Researcher: The target is a DUF6036 domain-containing protein from Nitrospirota, possibly just one domain of it: MFYEEIFKSLNKRHIDYVVVGGVALVLHGIVRLTADLDLMLSLEEKNIARFVDVMNEFGYKPRIPVKAEELLDPKKRDYWLKEKNMKVFSFYHPHEAISLIDIFIYEPVDYNELKKHSVKMKIGNFFVPVTSIDDLIRLKKISGRKQDIEDIKVLKEIKKYEKKQK

The starting design is a 79-residue minibinder: SVKDMILELGEEFPDFIKEEQVEMLIEILKIKNKEEKLKEIEKLEKDANKYLFKNFKPKATPELRLSAMEIFQKIMQNV

The two are predicted to dock like this:
Amino acid sequence: MFYEEIFKSLNKRHIDYVVVGGVALVLHGIVRLTADLDLMLSLEEKNIARFVDVMNEFGYKPRIPVKAEELLDPKKRDYWLKEKNMKVFSFYHPHEAISLIDIFIYEPVDYNELKKHSVKMKIGNFFVPVTSIDDLIRLKKISGRKQDIEDIKVLKEIKKYEKKQK
Amino acid sequence: SVKDMILELGEEFPDFIKEEQVEMLIEILKIKNKEEKLKEIEKLEKDANKYLFKNFKPKATPELRLSAMEIFQKIMQNV
């Protein structure tokens, strides 16, 4: 399974990350047929470098015409965020028509709190840190797009269902 | 074939797609305009979520949910 192999490599390399976005919704029980793999990373240089090594291992390339190593430079990330209104750095695979892998290049919420609240979900024989329902709602309120409003409604239904199970 | 893969998706992952939705998805995938196709997929997802929480609870494990997404991505590659 492709997602399983990516997560396995992230964990093996001790990369500090949390799954967000559409895949996080699916892992919580929302029906989504298509989604990019959206990740928040600790933006420390060594952590980003390990992530770039994983992208190279799997043959993923930057979607914009830059070297993946430029992601390590906080001045480059600030330029992309402020001058290009680019909130995520995207990777694509030139031979596999698989969804993008997106990395947030800034912290819309405090990363350490996001990680602390994360739900560790079992995928195969290992665990994946997934953004909590509450933090997913918080992130979607910040973006405020039409789809995000609909996703918030479904996340609240999941939260209500999980409350009943207790 | 694409139809066979959609049928497999509906049979293996009932949290994702029900039998009545299989024909809807087959027709949606014939749409040429990418933006229109994605809007129709979005409508199908919305209806499936309403049905899932209204009539029965999600049952699939996180691993099975990822597998369903991978099957659908392969379907999209072949249309």
């Amino acid at each position: 399974m492709f997602y399983e192999e990516i997560f396995k490599s992230l964990n093996k390399r001790h990369i500090d990350y949390v799954v967000v976005g559409g895949v996080a919704l699916v892992l919580h029980g929302i029906v989504r047929l298509t989604a990019d793999l959206d990740l928040m990373l600790s933006l420390e240089e060594k952590n980003i470098a390990r992530f770039v090594d994983v992208m190279n291992e799997f043959g993923y390339k930057p979607r914009i015409p830059v070297k993946a190593e430029e992601l390590l430079d906080p001045k480059k990330r600030d330029y992309w965020l402020k001058e290009k209104n680019m909130k995520v750095f995207s990777f694509y695979h030139p031979h596999e028509a698989i969804s993008l892998i997106d990395i947030f290049i800034y912290e819309p919420v405090d990363y350490n709190e996001l990680k602390k609240h994360s739900v560790k979900m079992k995928i195969g024989n290992f665990f994946v840190p997934v953004t909590s329902i509450d933090d997913l709602i918080r992130l979607k309120k910040i973006s405020g797009r039409k789809q995000d409003i609909e996703d918030i409604k479904v996340l609240k239904e999941i939260k209500k269902y999980e409350k009943k199970q207790k | 074939s694409v139809k066979d893969m959609i049928l497999e998706l509906g049979e293996e992952f009932p949290d994702f797609i029900k039998e009545e939705q299989v024909e809807m998805l087959i027709e949606i995938l014939k749409i040429k305009n990418k933006e229109e196709k994605l809007k129709e997929i979005e409508k199908l997802e919305k209806d499936a979520n309403k049905y899932l929480f209204k009539n029965f609870k999600p049952k699939a494990t996180p691993e099975l949910r990822l597998s369903a997404m991978e099957i659908f991505q392969k379907i999209m590659q072949n249309v």

How does it sit?

Modeller: Mainly on its third and fourth helices. Helix 3 lies along the target's loop at V31, R32 and L33, with binder E45 salt-bridged to R32. Helix 4 sets L66 and M69 against a hydrophobic patch that includes target Y3, V26 and L27. All the structures and binding effects here come from computation, not measurement.

Researcher: In the first round, I'm worried E42L+L44T might wreck binding. Should I be?

Modeller: Yes, predicted binding is far worse, and the complex cannot be placed reliably. Both residues sit on helix 3, where E42 only grazes target Q147 and L44 grazes target L33. Such faint contacts don't explain the loss. The start remains our working design.

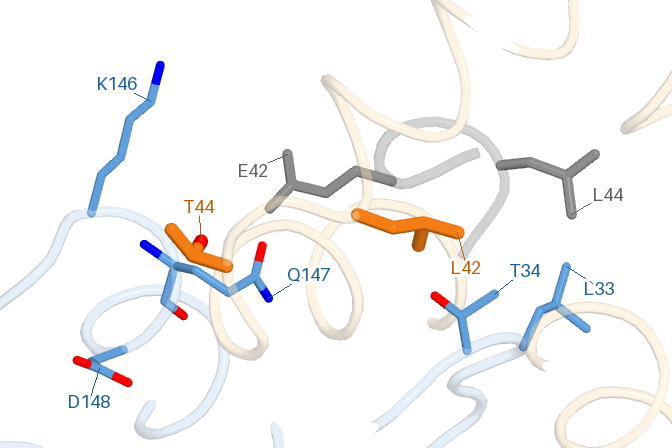
E42L+L44T laid onto the starting pose near target L33 and Q147, with old side chains gray, new ones orange and target residues blue. Here and below, any dashes link polar atoms that lie close in one sampled model; the description keeps to bonds found in a majority of the models.

Researcher: Is binding gained or reduced with E45V+E70L?

Modeller: Reduced, in the prediction. Valine still touches target L33 but gives up E45's hydrogen bond to that backbone and its salt bridge to target R32. On helix 4, leucine loses E70's bonds to the backbone of target F2 and Y3. Exposed backbone probably needs polar partners here, so we keep the start.

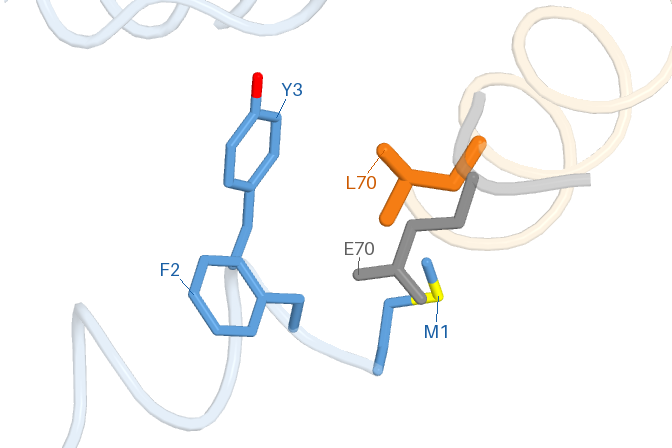
E70L beside target M1, F2 and Y3.

Researcher: Any binding penalty from D15N+E45H+N49Q?

Modeller: Yes, a predicted penalty, so these are dropped. H45 bonds to the backbone of target V31 instead of L33 and loses the salt bridge. Q49 keeps the bond N49 makes to target V31, and position 15 hardly participates. Losing the glutamate is a plausible cause, though it isn't isolated.

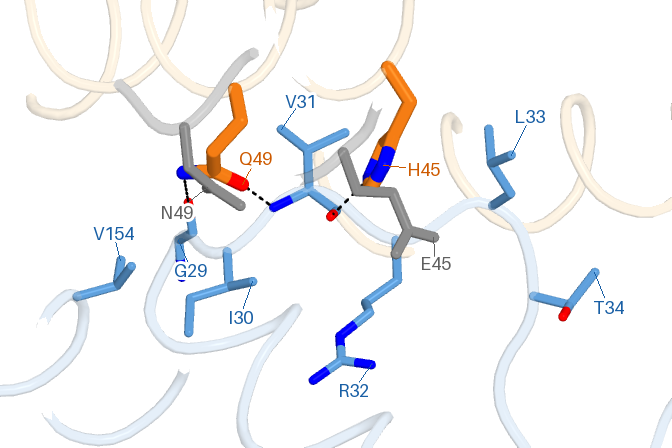
E45H+N49Q along target I30, V31, R32 and L33.

Researcher: What's the verdict on F56G+F72L?

Modeller: Very favourable: modelled binding improves greatly, and this becomes the working design. F56, in the loop after helix 3, has no lasting target contact, while glycine brushes target Y161. Neighbouring binder K57 gains a salt bridge to target E162 and a bond to target H28's backbone, perhaps because glycine frees the loop. On helix 4, the smaller L72 keeps target L33 but leaves T34. Either change could be responsible.

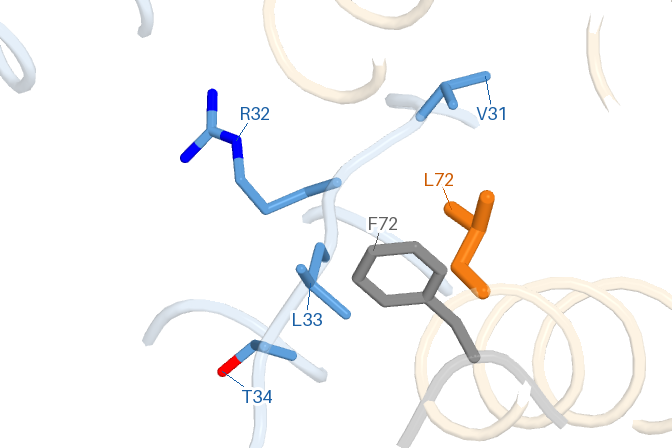
F72L next to target L33 and T34.

Researcher: Should I worry that L38F+E63N spoils binding?

Modeller: Yes, binding is predicted to worsen, so neither stays. N63 removes a negative charge near target E4 and still bonds to target G124's backbone, but loses contact with target I123. F38 loses leucine's faint touch on target L33. Any electrostatic relief seems too small to offset the losses.

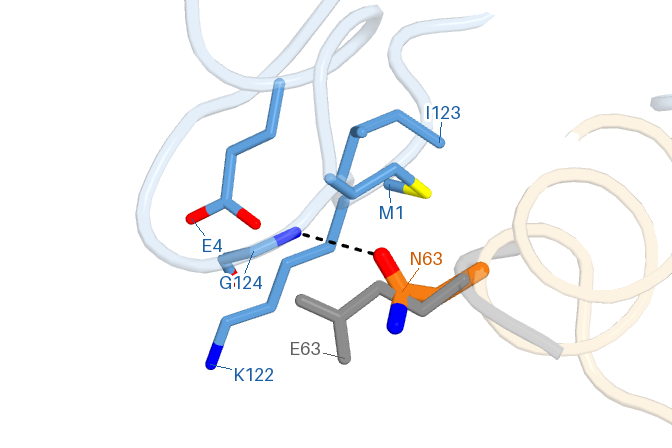
E63N among target E4, I123 and G124.

Researcher: Do we gain or lose binding with E45A+F53L+R65K?

Modeller: We lose a lot, as modelled, and keep the working design. Alanine cannot make E45's bond to target L33's backbone. L53 retains phenylalanine's neighbours, target V154 and E157, while K65 trades contact with target G29 for a bond to target L27's backbone. The recurring loss at position 45 is my main suspect.

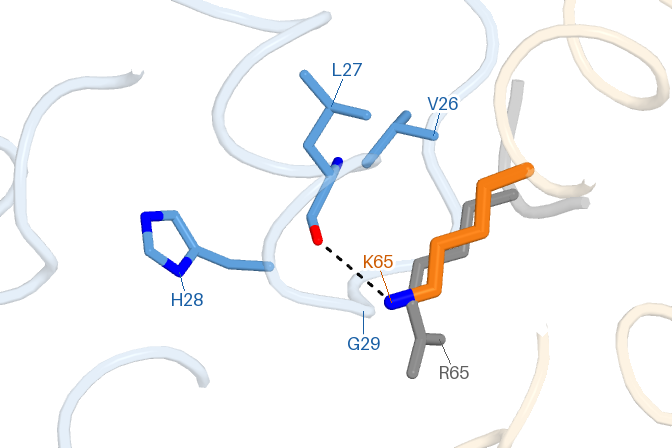
R65K beside target V26, L27 and G29.

Researcher: Does L38I+L66P+S67D carry a binding penalty?

Modeller: A heavy predicted one, and the binder shifts position. L66 nestles among target M1, L27 and I123, whereas proline reaches only I123. Lacking a backbone NH, proline may also distort helix 4. Positions 38 and 67 lose only marginal contacts. None of these is kept.

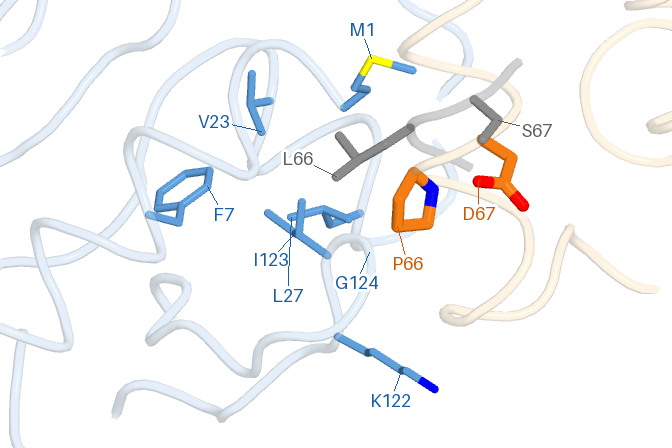
L66P+S67D near target M1, L27 and I123.

Researcher: And the verdict on R65Y+L66S?

Modeller: Strongly unfavourable in the prediction, with no dependable arrangement of the complex, so we discard it. Serine is probably too small and polar to replace L66 in its hydrophobic site. A rigid tyrosine ring may also fit poorly where R65 lies across target V26, L27 and G29.

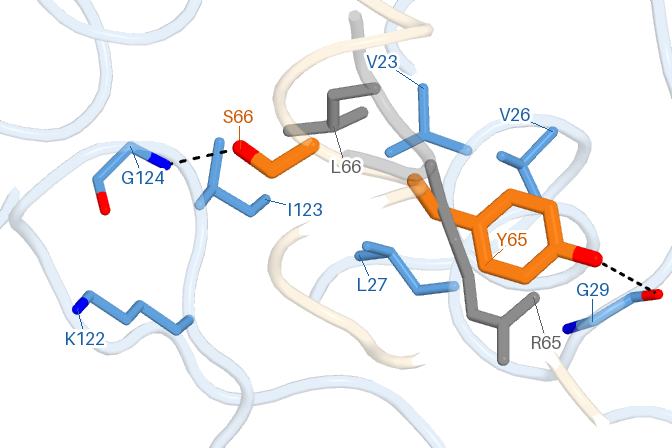
R65Y+L66S with target V26, L27, G29 and I123.

Researcher: I'm worried R65T+M69L+E70Q might wreck binding. Should I be?

Modeller: No, predicted binding improves, and all three join the working design. The short T65 hydrogen-bonds to target V26's backbone and adds contact with target I30, which binder N49 and F53 now reach too. L69 keeps methionine's partners, target Y3, V26 and T34, and adds L33. Q70 preserves the bond to target F2's backbone and touches Y3. A closer fit may outweigh binder K57's lost salt bridge, but no change earns the credit alone.

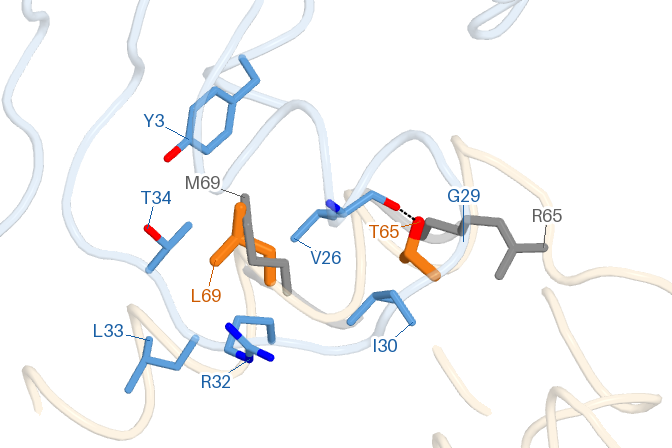
R65T+M69L against target Y3, V26, I30 and L33.

Researcher: Is binding gained or reduced with K57L+T65H+Q70E?

Modeller: Sharply reduced, by prediction, so we keep what we have. H65 loses threonine's bond to target V26 and its contact with target I30, and binder N49 and F53 leave I30 too. L57 loses the backbone bond to target Y161, while E70 still bonds to target F2. The bulkier histidine may disturb the fit around I30.

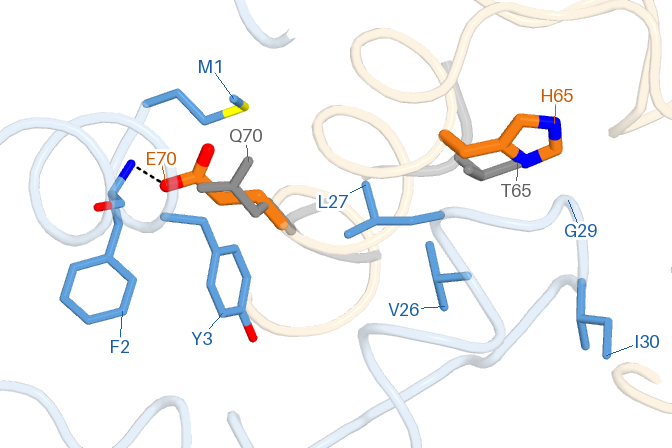
T65H+Q70E with target F2, Y3, V26 and I30.

Researcher: Any penalty from P58V+Q77A?

Modeller: Yes, a large computed one, so neither is retained. V58 gains a backbone bond to target Y161, which proline only skims, and A77 loses a faint contact with target E96. Yet binder E45 leaves target V31, and binder N49 and F53 leave target I30. Proline's rigidity may help hold the loop and helix 3 in place.

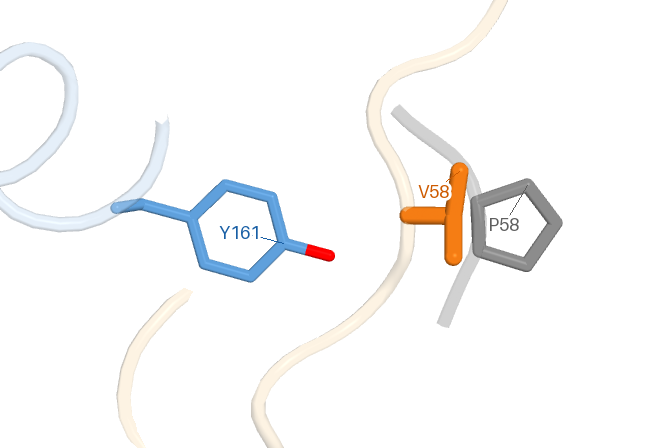
P58V beside target Y161.

Researcher: What's the verdict on F53Y+K59E+L69K?

Modeller: Unfavourable, with far weaker predicted binding and no trustworthy placement, so it's dropped. K59 forms a salt bridge with target E162, which glutamate would repel. Lysine at 69 would put a charge against target Y3, V26 and L33. Tyrosine adds a hydroxyl where F53 meets target I30, I158 and Y161. Each could hurt.

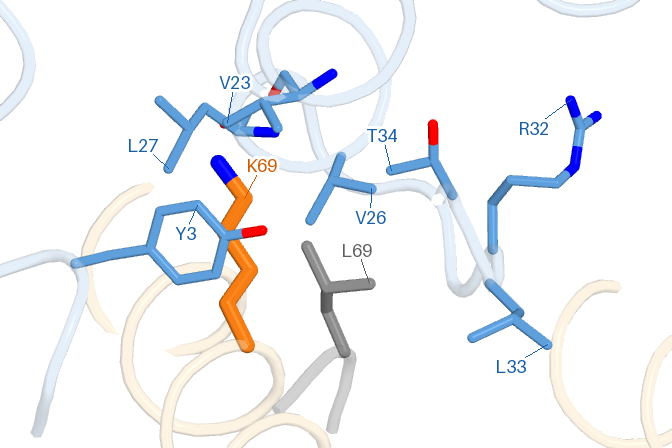
L69K laid onto the working design's pose, near target Y3, V26 and L33.

Researcher: Is K54E+T65H+Q70E cause for worry?

Modeller: Yes, modelled binding falls steeply, and the working design stands. E54 loses only a glancing contact with target Y161. H65 again loses the bond to target V26 and contact with I30, while E70 keeps its bond to target F2. With K57 intact this time, suspicion falls on the shared T65H+Q70E pair.

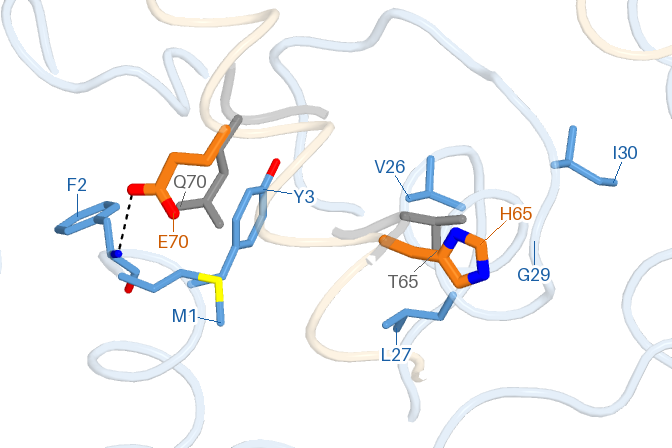
T65H+Q70E near target M1, F2, V26 and G29.

Researcher: More binding or less with L38A+P58A+S67G?

Modeller: Much less is predicted, so these go too. A58 bonds through its backbone to target Y161, but binder K57 loses its own bond there, and helix 3 again sheds contacts with target I30 and V31. Positions 38 and 67 scarcely reach the target. Removing proline and putting glycine in a helix may both loosen the binder.

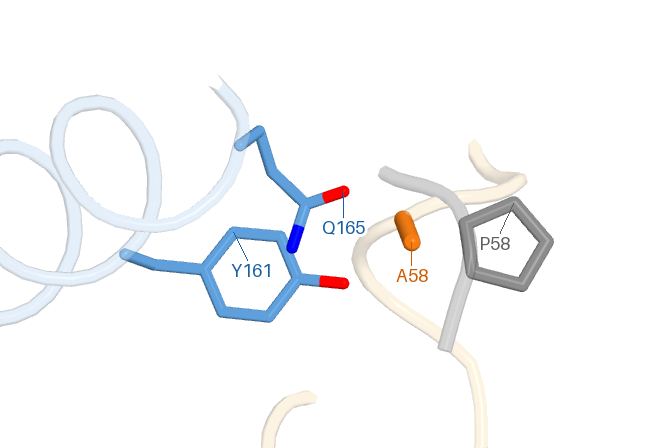
P58A with target Y161 and Q165.

Researcher: Is there a binding cost to K57Y+P62Q+L66Q?

Modeller: A large predicted cost, with the binder repositioned, so nothing is kept. Y57 bonds to target G29's backbone in place of K57's bond to target Y161, and Q62 still meets target M121. Polar Q66, however, largely withdraws from L66's site among target M1, Y3, L27 and I123. As with proline and serine, this suggests the site needs leucine's hydrophobic bulk.

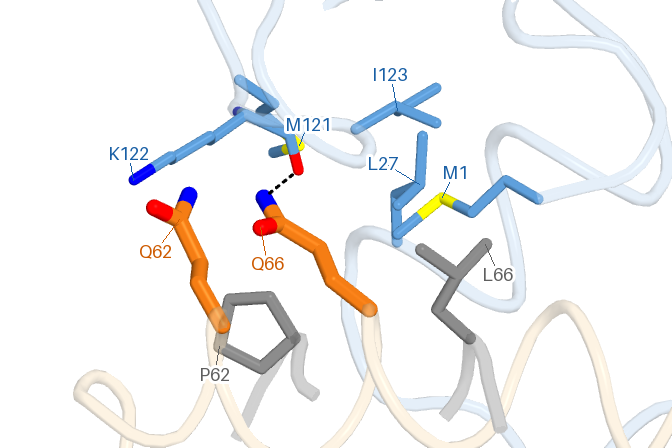
P62Q+L66Q near target L27, M121 and I123, with the old binder laid onto the new pose.

Researcher: What's the verdict on P62R+L69K?

Modeller: Very unfavourable as computed, with no credible binding position, so we discard it. Arginine replaces a compact proline resting on target M121. Lysine again brings charge to the hydrophobic surface under L69, the likely common problem, though L69K never appears alone.

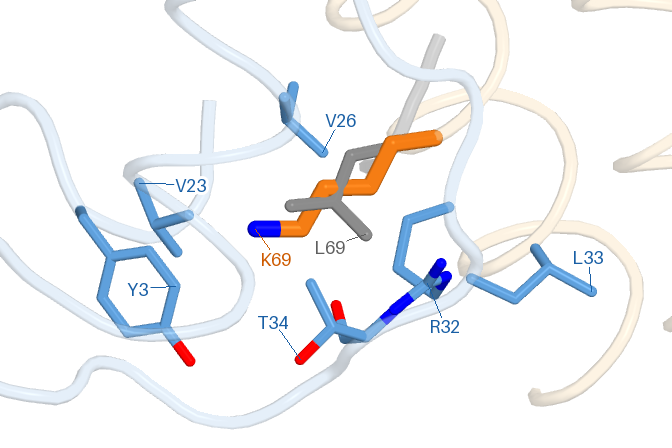
L69K among target Y3, V26, L33 and T34.

Researcher: I'm worried L64F+A68M might wreck binding. Should I be?

Modeller: No, it is expected to enhance it, and both enter the working design. Neither original helix 4 residue keeps contact with the target. The longer M68 now rests against target V31, and F64 just brushes it. Covering more of that valine probably helps, although the two contributions can't be separated.

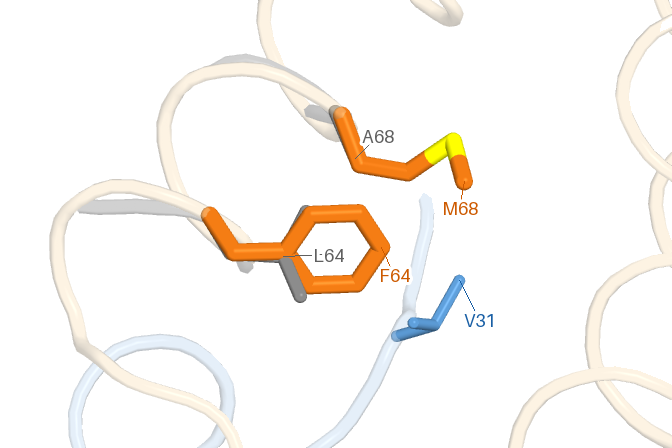
L64F+A68M beside target V31.

Researcher: Is binding gained or reduced with E11K+L29A+S67K?

Modeller: Neither; predicted binding is about the same, so the working design stays. Positions 11 and 29, on helices 1 and 2, make no sustained target contact before or after. K67 only grazes target M1, as serine does. Binder E63 loses its bond to target G124 and binder Q77 picks up target I98, with little net effect.

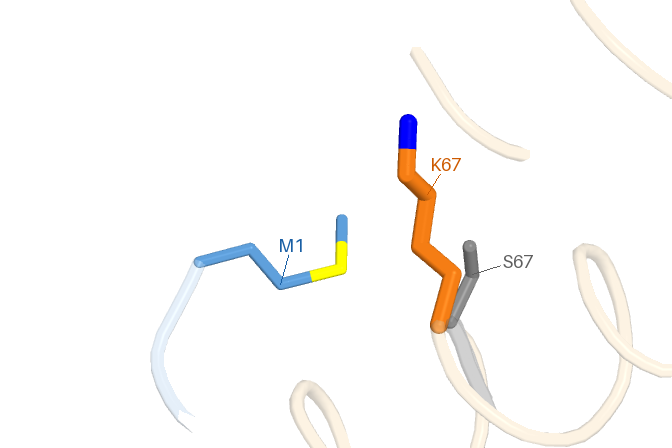
S67K near target M1.

Researcher: Which design is best overall?

Modeller: The one carrying F56G+L64F+R65T+A68M+M69L+E70Q+F72L. Its interface is confidently modelled, and its predicted binding is far better than the start's.

Its sequence is: SVKDMILELGEEFPDFIKEEQVEMLIEILKIKNKEEKLKEIEKLEKDANKYLFKNGKPKATPEFTLSMLQILQKIMQNV

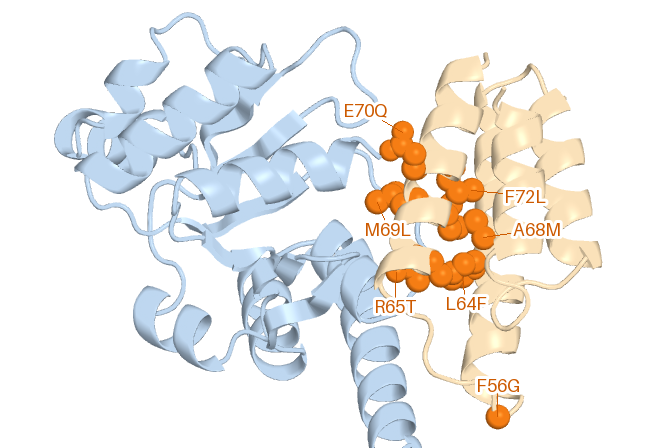
The final complex, with the target pale blue, the binder pale orange and side chains that differ from the start as orange spheres.

Researcher: So what does this target want from a binder?

Modeller: The predictions favour a hydrophobic face on helix 4, with binder L66 and L69 covering target Y3, V26, L27 and I123. Binder M68 adds cover on target V31, and L72 on target L33. Binder F53 lies against target I30, I158 and Y161.

Around that face, they favour polar side chains that bond to the target's backbone: binder E45 to L33, N49 to V31, a small T65 to V26, and Q73 to T34. In the binder's loop, they favour G56, a rigid P58 and a positive K59 facing target E162.

They disfavour proline or polar residues at binder position 66, lysine at 69, rings at 65, and replacing E45 or P58. Since every round combines changes, these preferences are inferences, firmest where the same loss recurs.